Design review of a nanobody against a WYL domain-containing protein

The target was a WYL domain-containing protein from Paenibacillaceae, possibly a single domain of it.

Target sequence: MQKYIGKDVQLIYVDRKGNVSIRNVRVLVTGDQRFLAYCYEAKAVRTFNRSGVVDIELVSSKPLHGSALSSYSNSV

Starting nanobody: QVQLVETGGGLVQPGGSLRLSCTASGFSSSYKSATWYRQAPGKQRELVAVIRIKDNETNYTDSVRGRFTISRDNTKNMVYLQMNSLKPEDTAVYYCNVFGDSSWGQGTQVTVSS

This is the structural model for those sequences.
């Protein structure tokens, strides 16, 4: 997690209810069990459990499909 | 560039079953997770199920847990979605993908109607 501080990443994330989703975040601060990140979907800083992260990928500055632009791509 | 082909969709009655298949080519062995998404008319594409390649751990969205099962072939070229107890709200185009890849196939239509 520390290598992602200050970077935009896409997560496969499982919440406390066991629901899986895709999260687009900017990692801000990392701890042992949790991390703080700006969540683009929520437009807010949120705390995430490290144990809820199933997979993680860096988001390049250019990719369209893994970001909030998916609704825009319907026209192209 | 990854190429994805989804098959197995169709028209079924509520309570029915379908098995979707995904053939992926052109991907490297470096991808870590395979995914199924769905998109209903007028809605955004949503994640449905994921399988992590290293340990075959599976995770589902709440609306399908207990009814859908994601699996893969040992060769890593095939990913499946077994859909049981289908409901009208499961009607959508279903897409497979490898996590982190920007390519999408045409999807396979699943229609659940009485």
């Amino acid at each position: 997690m520390q290598k992602y501080i200050g970077k935009d990443v896409q997560l496969i994330y499982v919440d406390r209810k066991g629901n899986v989703s895709i999260r687009n975040v900017r990692v801000l601060v990392t701890g042992d069990q949790r991390f703080l990140a700006y969540c683009y979907e929520a437009k807010a800083v949120r705390t995430f459990n490290r144990s809820g992260v199933v997979d993680i990928e860096l988001v390049s500055s250019k990719p369209l499909h893994g970001s909030a632009l998916s609704s825009y791509s319907n026209s192209v | 560039q990854v190429q994805l082909v989804e098959t197995g969709g169709g028209l079924v009655q509520p309570g029915g079953s379908l098995r979707l298949s995904c053939t992926a080519s052109g991907f490297s062995s470096s991808y870590k997770s395979a995914t199924w998404y769905r998109q209903a008319p007028g809605k955004q594409r949503e994640l449905v199920a994921v399988i992590r390649i290293k340990d075959n751990e599976t995770n589902y969205t709440d609306s399908v847990r207990g009814r859908f099962t994601i699996s893969r072939d040992n060769t890593k070229n095939m990913v499946y979605l077994q859909m049981n107890s289908l409901k009208p709200e499961d009607t959508a185009v279903y897409y497979c993908n490898v996590f982190g890849d920007s390519s999408w196939g045409q999807g396979t239509q699943v229609t659940v109607s009485s």

The site lay mostly on strands, combining hydrophobic target residues (L11, I12, V14, V20, I22, V54, I56) with polar Q10 and N19 and acidic D55 and E57. Numbering is sequential along each chain and follows no antibody scheme. All structures and effects on binding described here were computed, and none was measured in a laboratory. Each round changed the binder and was compared with the running best, initially the starting design.

Round 1 suggested that N59S and F99L may render the binder far less potent. N59, in CDR2, had rested against target V14 and V20, while F99, in CDR3, had reached target Q10, L11, I12, I22 and D55 through E57. The variant had no reliable placement, perhaps because the smaller side chains covered less of this surface.

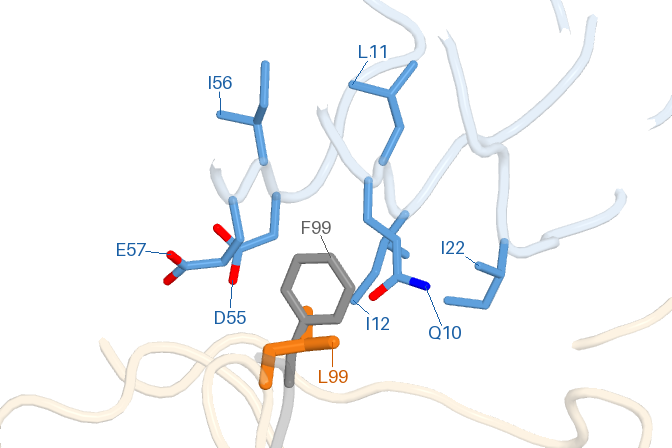
F99L laid onto the earlier pose, with the old side chain gray, the new one orange and target residues, including I12, I22 and D55, blue. In every panel, a dashed line is a polar contact in that particular model; the text goes by what most predictions agree on, which may be fewer bonds.

In round 2, predicted binding with N59V and D101Q worsened sharply. D101, in CDR3, had made no lasting contact, so N59 was the likelier cause. Valine would seem to suit target V14 and V20, and the old contacts did not explain the result.

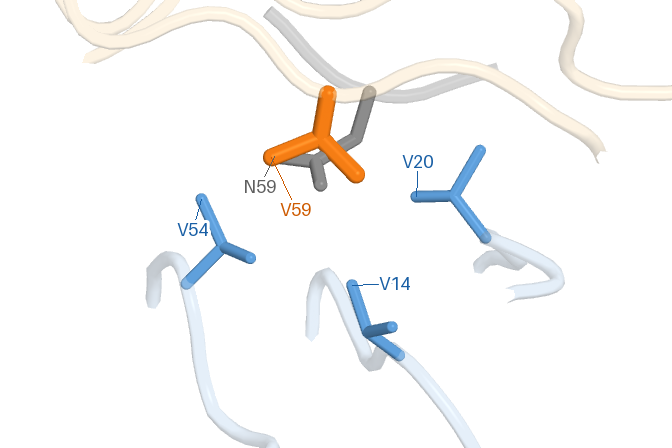
N59V beside target V14, V20 and V54.

For the V50A and S102N variant of round 3, the modelled strength of binding shrank greatly. V50, in CDR2, had leaned on target I12, whereas CDR3's S102 had no regular partner. Alanine may have left a gap over I12, though the new position of the binder was uncertain.

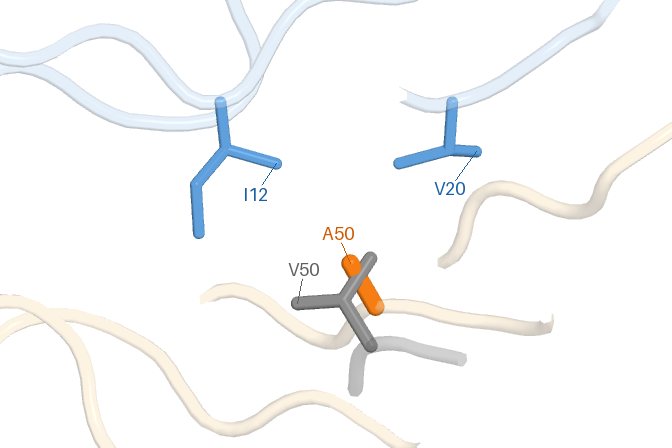
V50A near target I12 and V20.

Round 4 indicated that V50M and F99V may make the binder much less potent, with no dependable complex. Methionine could have crowded target I12, while valine offered little of the phenyl ring's reach.

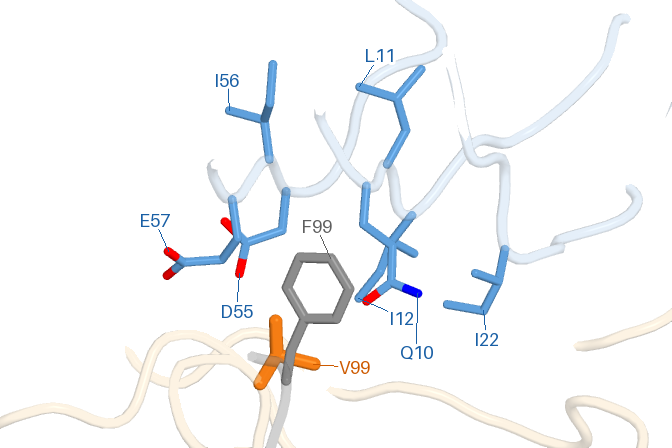
F99V on the earlier pose, among target residues including I12, I22 and D55.

Binding with T35A, R52D, F99I and G100A, in round 5, was predicted to worsen greatly. R52, in CDR2, had lain against target V54 and hydrogen-bonded to its backbone. T35 (CDR1) had only grazed target I12, and G100 (CDR3) target E57. Besides the loss of the ring, a new acid near the target's acidic edge may have contributed to the unresolved fit.

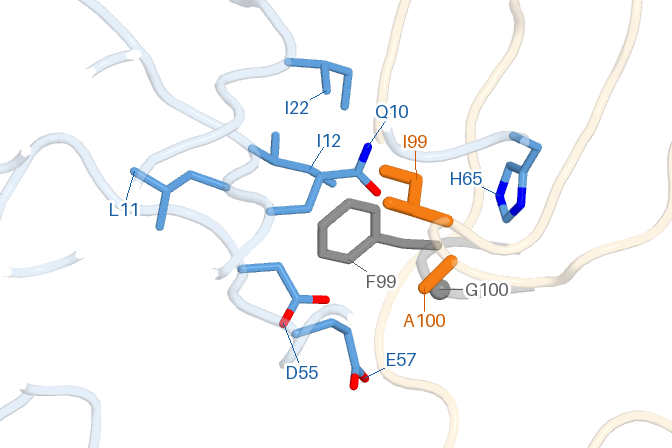
F99I and G100A on the earlier pose, with target I12, I22, D55 and E57.

For round 6's K32R and F99Q variant, computed binding strength fell steeply, and the binder did not dock convincingly. K32, in CDR1, had touched target D55. Arginine kept its charge, making the polar glutamine over target I12 and I22 the more plausible culprit.

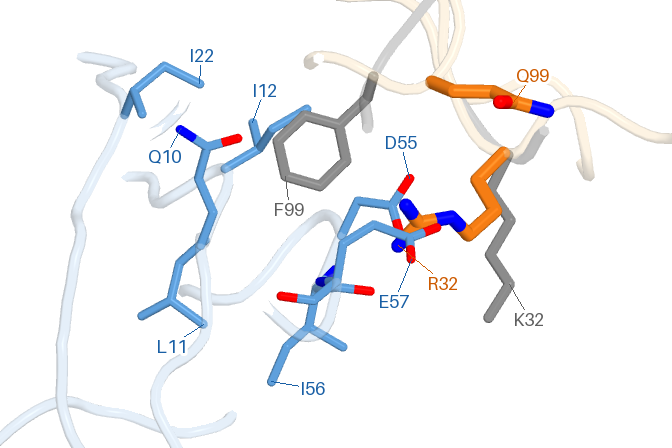
F99Q and K32R on the earlier pose, near target I12, I22, D55 and E57.

In round 7, K32N, T35E, V50I and F99Y were predicted to leave the binder far less potent. They removed a positive charge beside target D55, put an acid near target I12 and enlarged two hydrophobic contact residues. Without a trustworthy complex, these effects could not be separated.

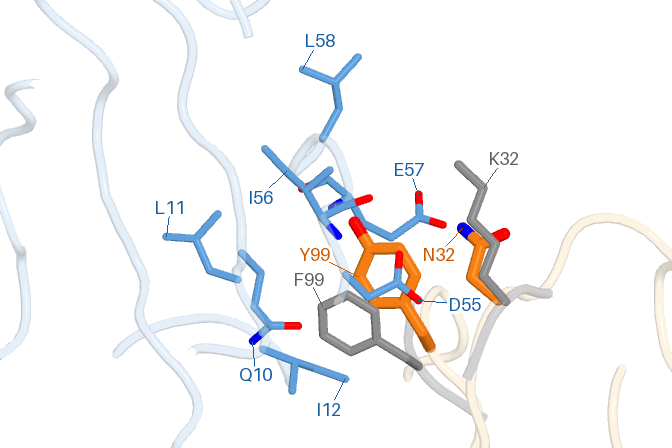
F99Y and K32N on the earlier pose, with target Q10, I12, D55 and E57.

Modelled binding with F99Y and S102Q worsened markedly in round 8, and the placement was again uncertain. Since S102 had not engaged the target, the result hinted that even an added hydroxyl on the ring was a poor fit.

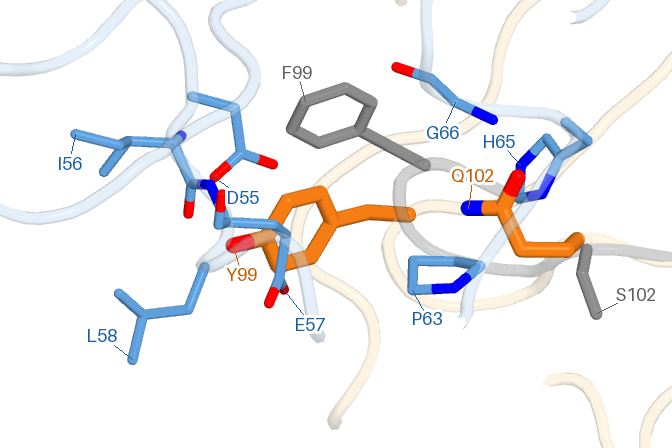
F99Y and S102Q on the earlier pose, near target D55, I56, E57 and H65.

For the R52I, F99I, D101F and S102I variant of round 9, the expected strength of binding shrank drastically. Isoleucine could reproduce neither R52's hydrogen bond to target V54 nor F99's flat face, and extra hydrophobic bulk in CDR3 did not secure a clear docking position.

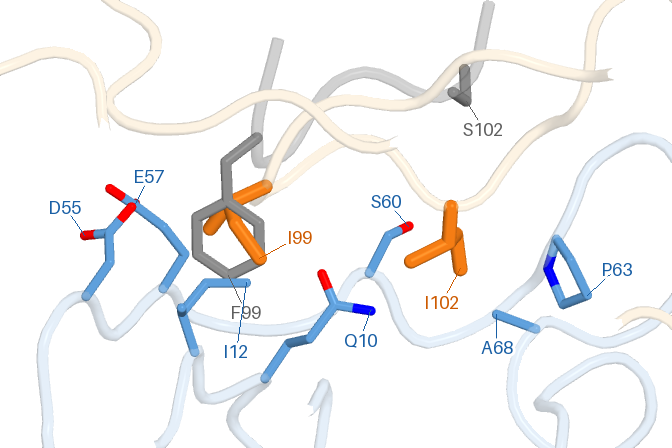
F99I and S102I with target residues including Q10, I12, D55 and E57.

Round 10 suggested that R52Y and G100E may render the binder far less potent, with no settled pose. A rigid ring replaced the flexible arginine at target V54, and the new glutamate may have been repelled by target E57.

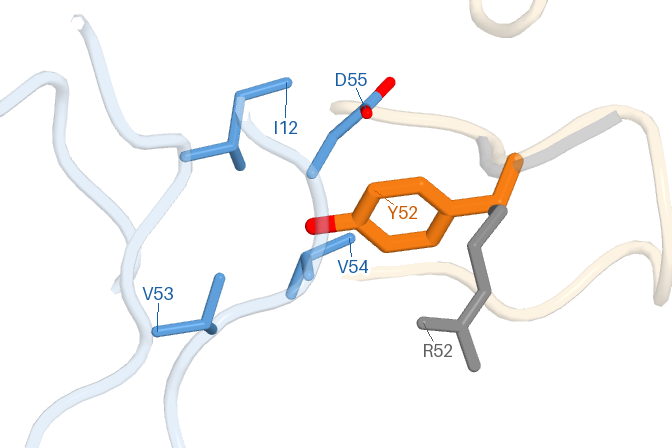
R52Y on the earlier pose, beside target I12, V53, V54 and D55.

In round 11, predicted binding with R52Y and D101S worsened greatly and again lacked a credible pose. D101 had no regular contact to lose, so suspicion fell on the loss of arginine's bond and charge near target V54 and D55.

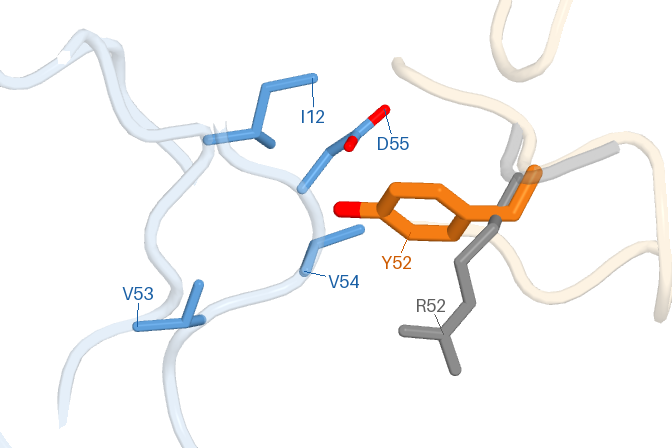
R52Y overlaid on the earlier pose, near target V54 and D55.

For the K32H and N59E variant of round 12, computed binding strength dropped far, leaving the complex ill-defined. Histidine is mostly neutral, a weaker partner for target D55, and glutamate brought charge toward hydrophobic target V14 and V20. Either could have been responsible.

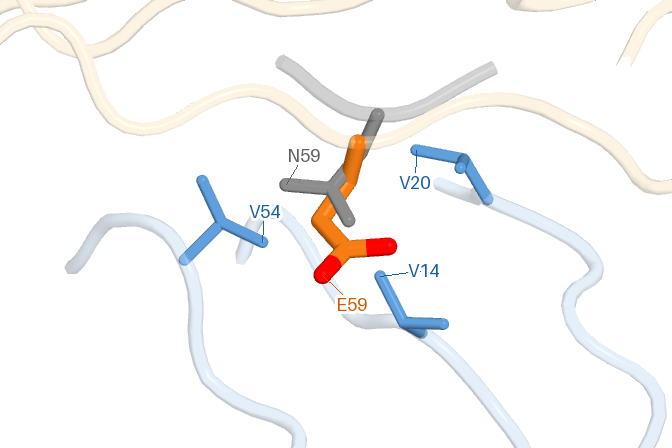
N59E beside target V14, V20 and V54.

Round 13 indicated that I53L and T58P may make the binder more potent, and this design became the running best. Neither CDR2 position held a lasting contact before or after. Elsewhere, V50 reached target V20, and framework R65 met and hydrogen-bonded to target N19, while D62 lost its backbone bond to N19. The effect was presumably indirect, perhaps through proline stiffening the segment next to N59.

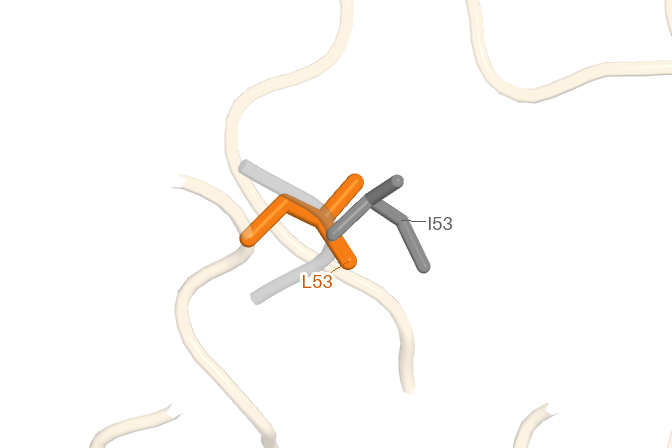
I53L, with no target residue close enough to be drawn.

Binding with Y31D and D101S was predicted to improve in round 14, and both changes were carried forward. D31, in CDR1, skimmed target D55, where tyrosine had made no regular contact, and S101 stayed clear. K32 traded its contact with target D55 for a salt bridge to target E57, and R52 engaged target V54 anew. The V50 contact with target V20 and the R65 bond to target N19 lapsed. An acid beside an acid hardly explained the gain, so the shift in neighbouring residues seemed likelier. The presence of D101S here also pointed to R52Y as the problem in round 11.

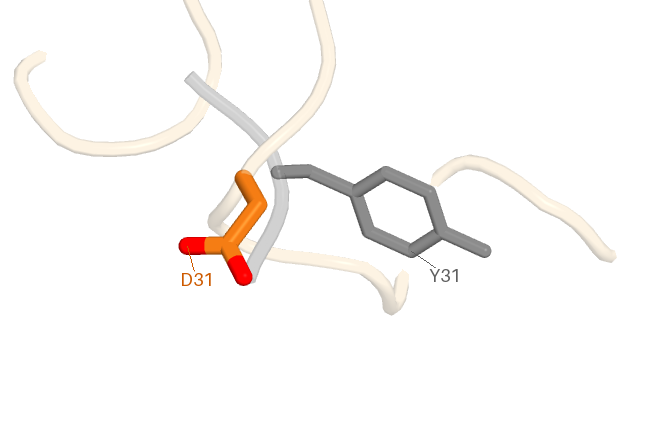
Y31D, with no target residue near enough to be shown.

For round 15's D31R, S33T, N56G and E57T variant, the modelled strength of binding grew, making it the running best. R31 formed a salt bridge to target E57 as K32 gave up its own. In CDR1, S33 had bonded to target D55 through side chain and backbone. T33 kept the side-chain bond and added contact with target I12, plausibly through its methyl group. The binder's CDR2 positions 56 and 57 remained off the interface, while V50 regained target V20 and F99 gained contact with target I22. No single change could be credited.

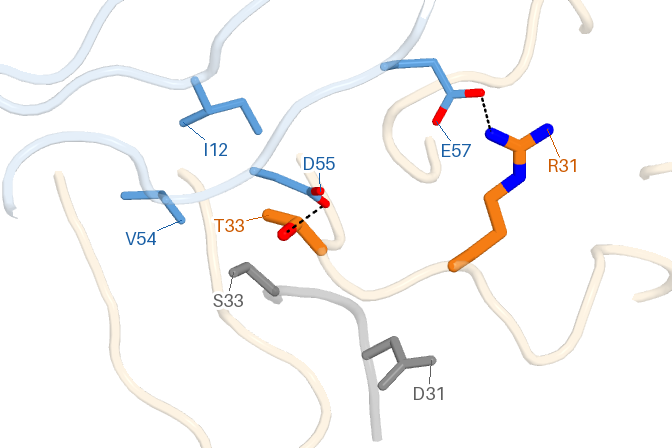
S33T and D31R with target I12, V54, D55 and E57.

Round 16 suggested that G100R and S101N may render the binder far less potent. Where glycine had merely brushed target E57, R100 lay against E57 and Q10 and hydrogen-bonded to Q10. N101 found no partner, and R65 recovered its bond to target N19. However, R31 lost its salt bridge, T33 left target I12, and D62 lost its backbone bond to N19, which had returned in the running best. The new arginine may have displaced more useful contacts.

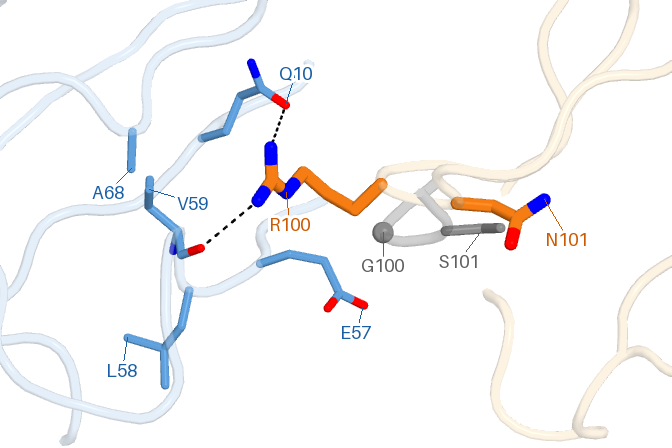
G100R and S101N near target Q10, E57 and L58.

In round 17, predicted binding with N59D, F99L, G100F and S102M worsened sharply, and no placement could be trusted. Aspartate put charge by target V14 and V20, and a phenyl ring at position 100 apparently could not stand in for the one removed at 99.

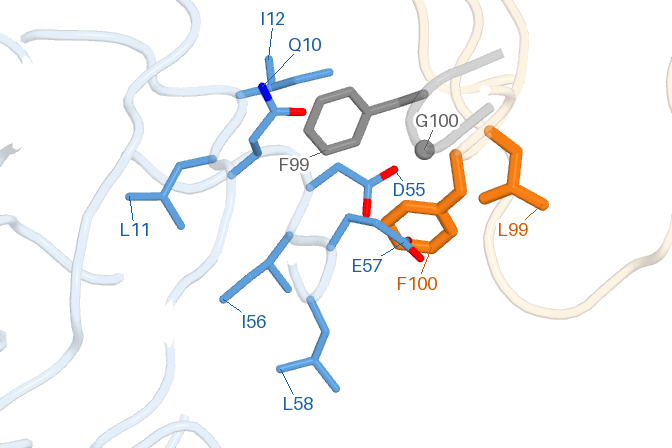
F99L and G100F on the earlier pose, among target residues including Q10, I12, D55 and E57.

The best design overall came from round 15. It carried Y31R, S33T, I53L, N56G, E57T, T58P and D101S, and was predicted to bind far better than the start, with a confidently modelled interface.

Final nanobody: QVQLVETGGGLVQPGGSLRLSCTASGFSSSRKTATWYRQAPGKQRELVAVIRLKDGTPNYTDSVRGRFTISRDNTKNMVYLQMNSLKPEDTAVYYCNVFGSSSWGQGTQVTVSS

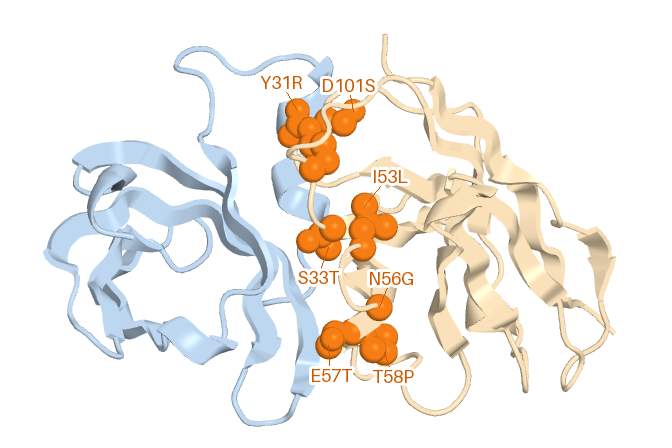
The final complex, with the target pale blue, the binder pale orange and side chains that differ from the start as orange spheres.

The predictions favored a binder that covered the target's hydrophobic strands with F99 over I12 and I22, V50 over I12 and V20, and framework Y37 and L47 against I22. They favored keeping R52 at target V54 and the compact, neutral N59 at target V14 and V20. In the framework, Y60 paired its backbone with target V20, while D62 and R65 bonded to target N19 and G18. The acidic edge was best met by CDR1, with R31 at target E57, K32 at target D55, and T33 offering a hydroxyl to D55 and a methyl toward I12.

The predictions argued against replacing F99, even with tyrosine, against altering V50, R52, N59 or K32, and against enlarging G100. Every such variant fared far worse, although each carried other changes too. The room for predicted improvement lay in CDR1 positions 31 and 33 and in loop positions just outside the interface.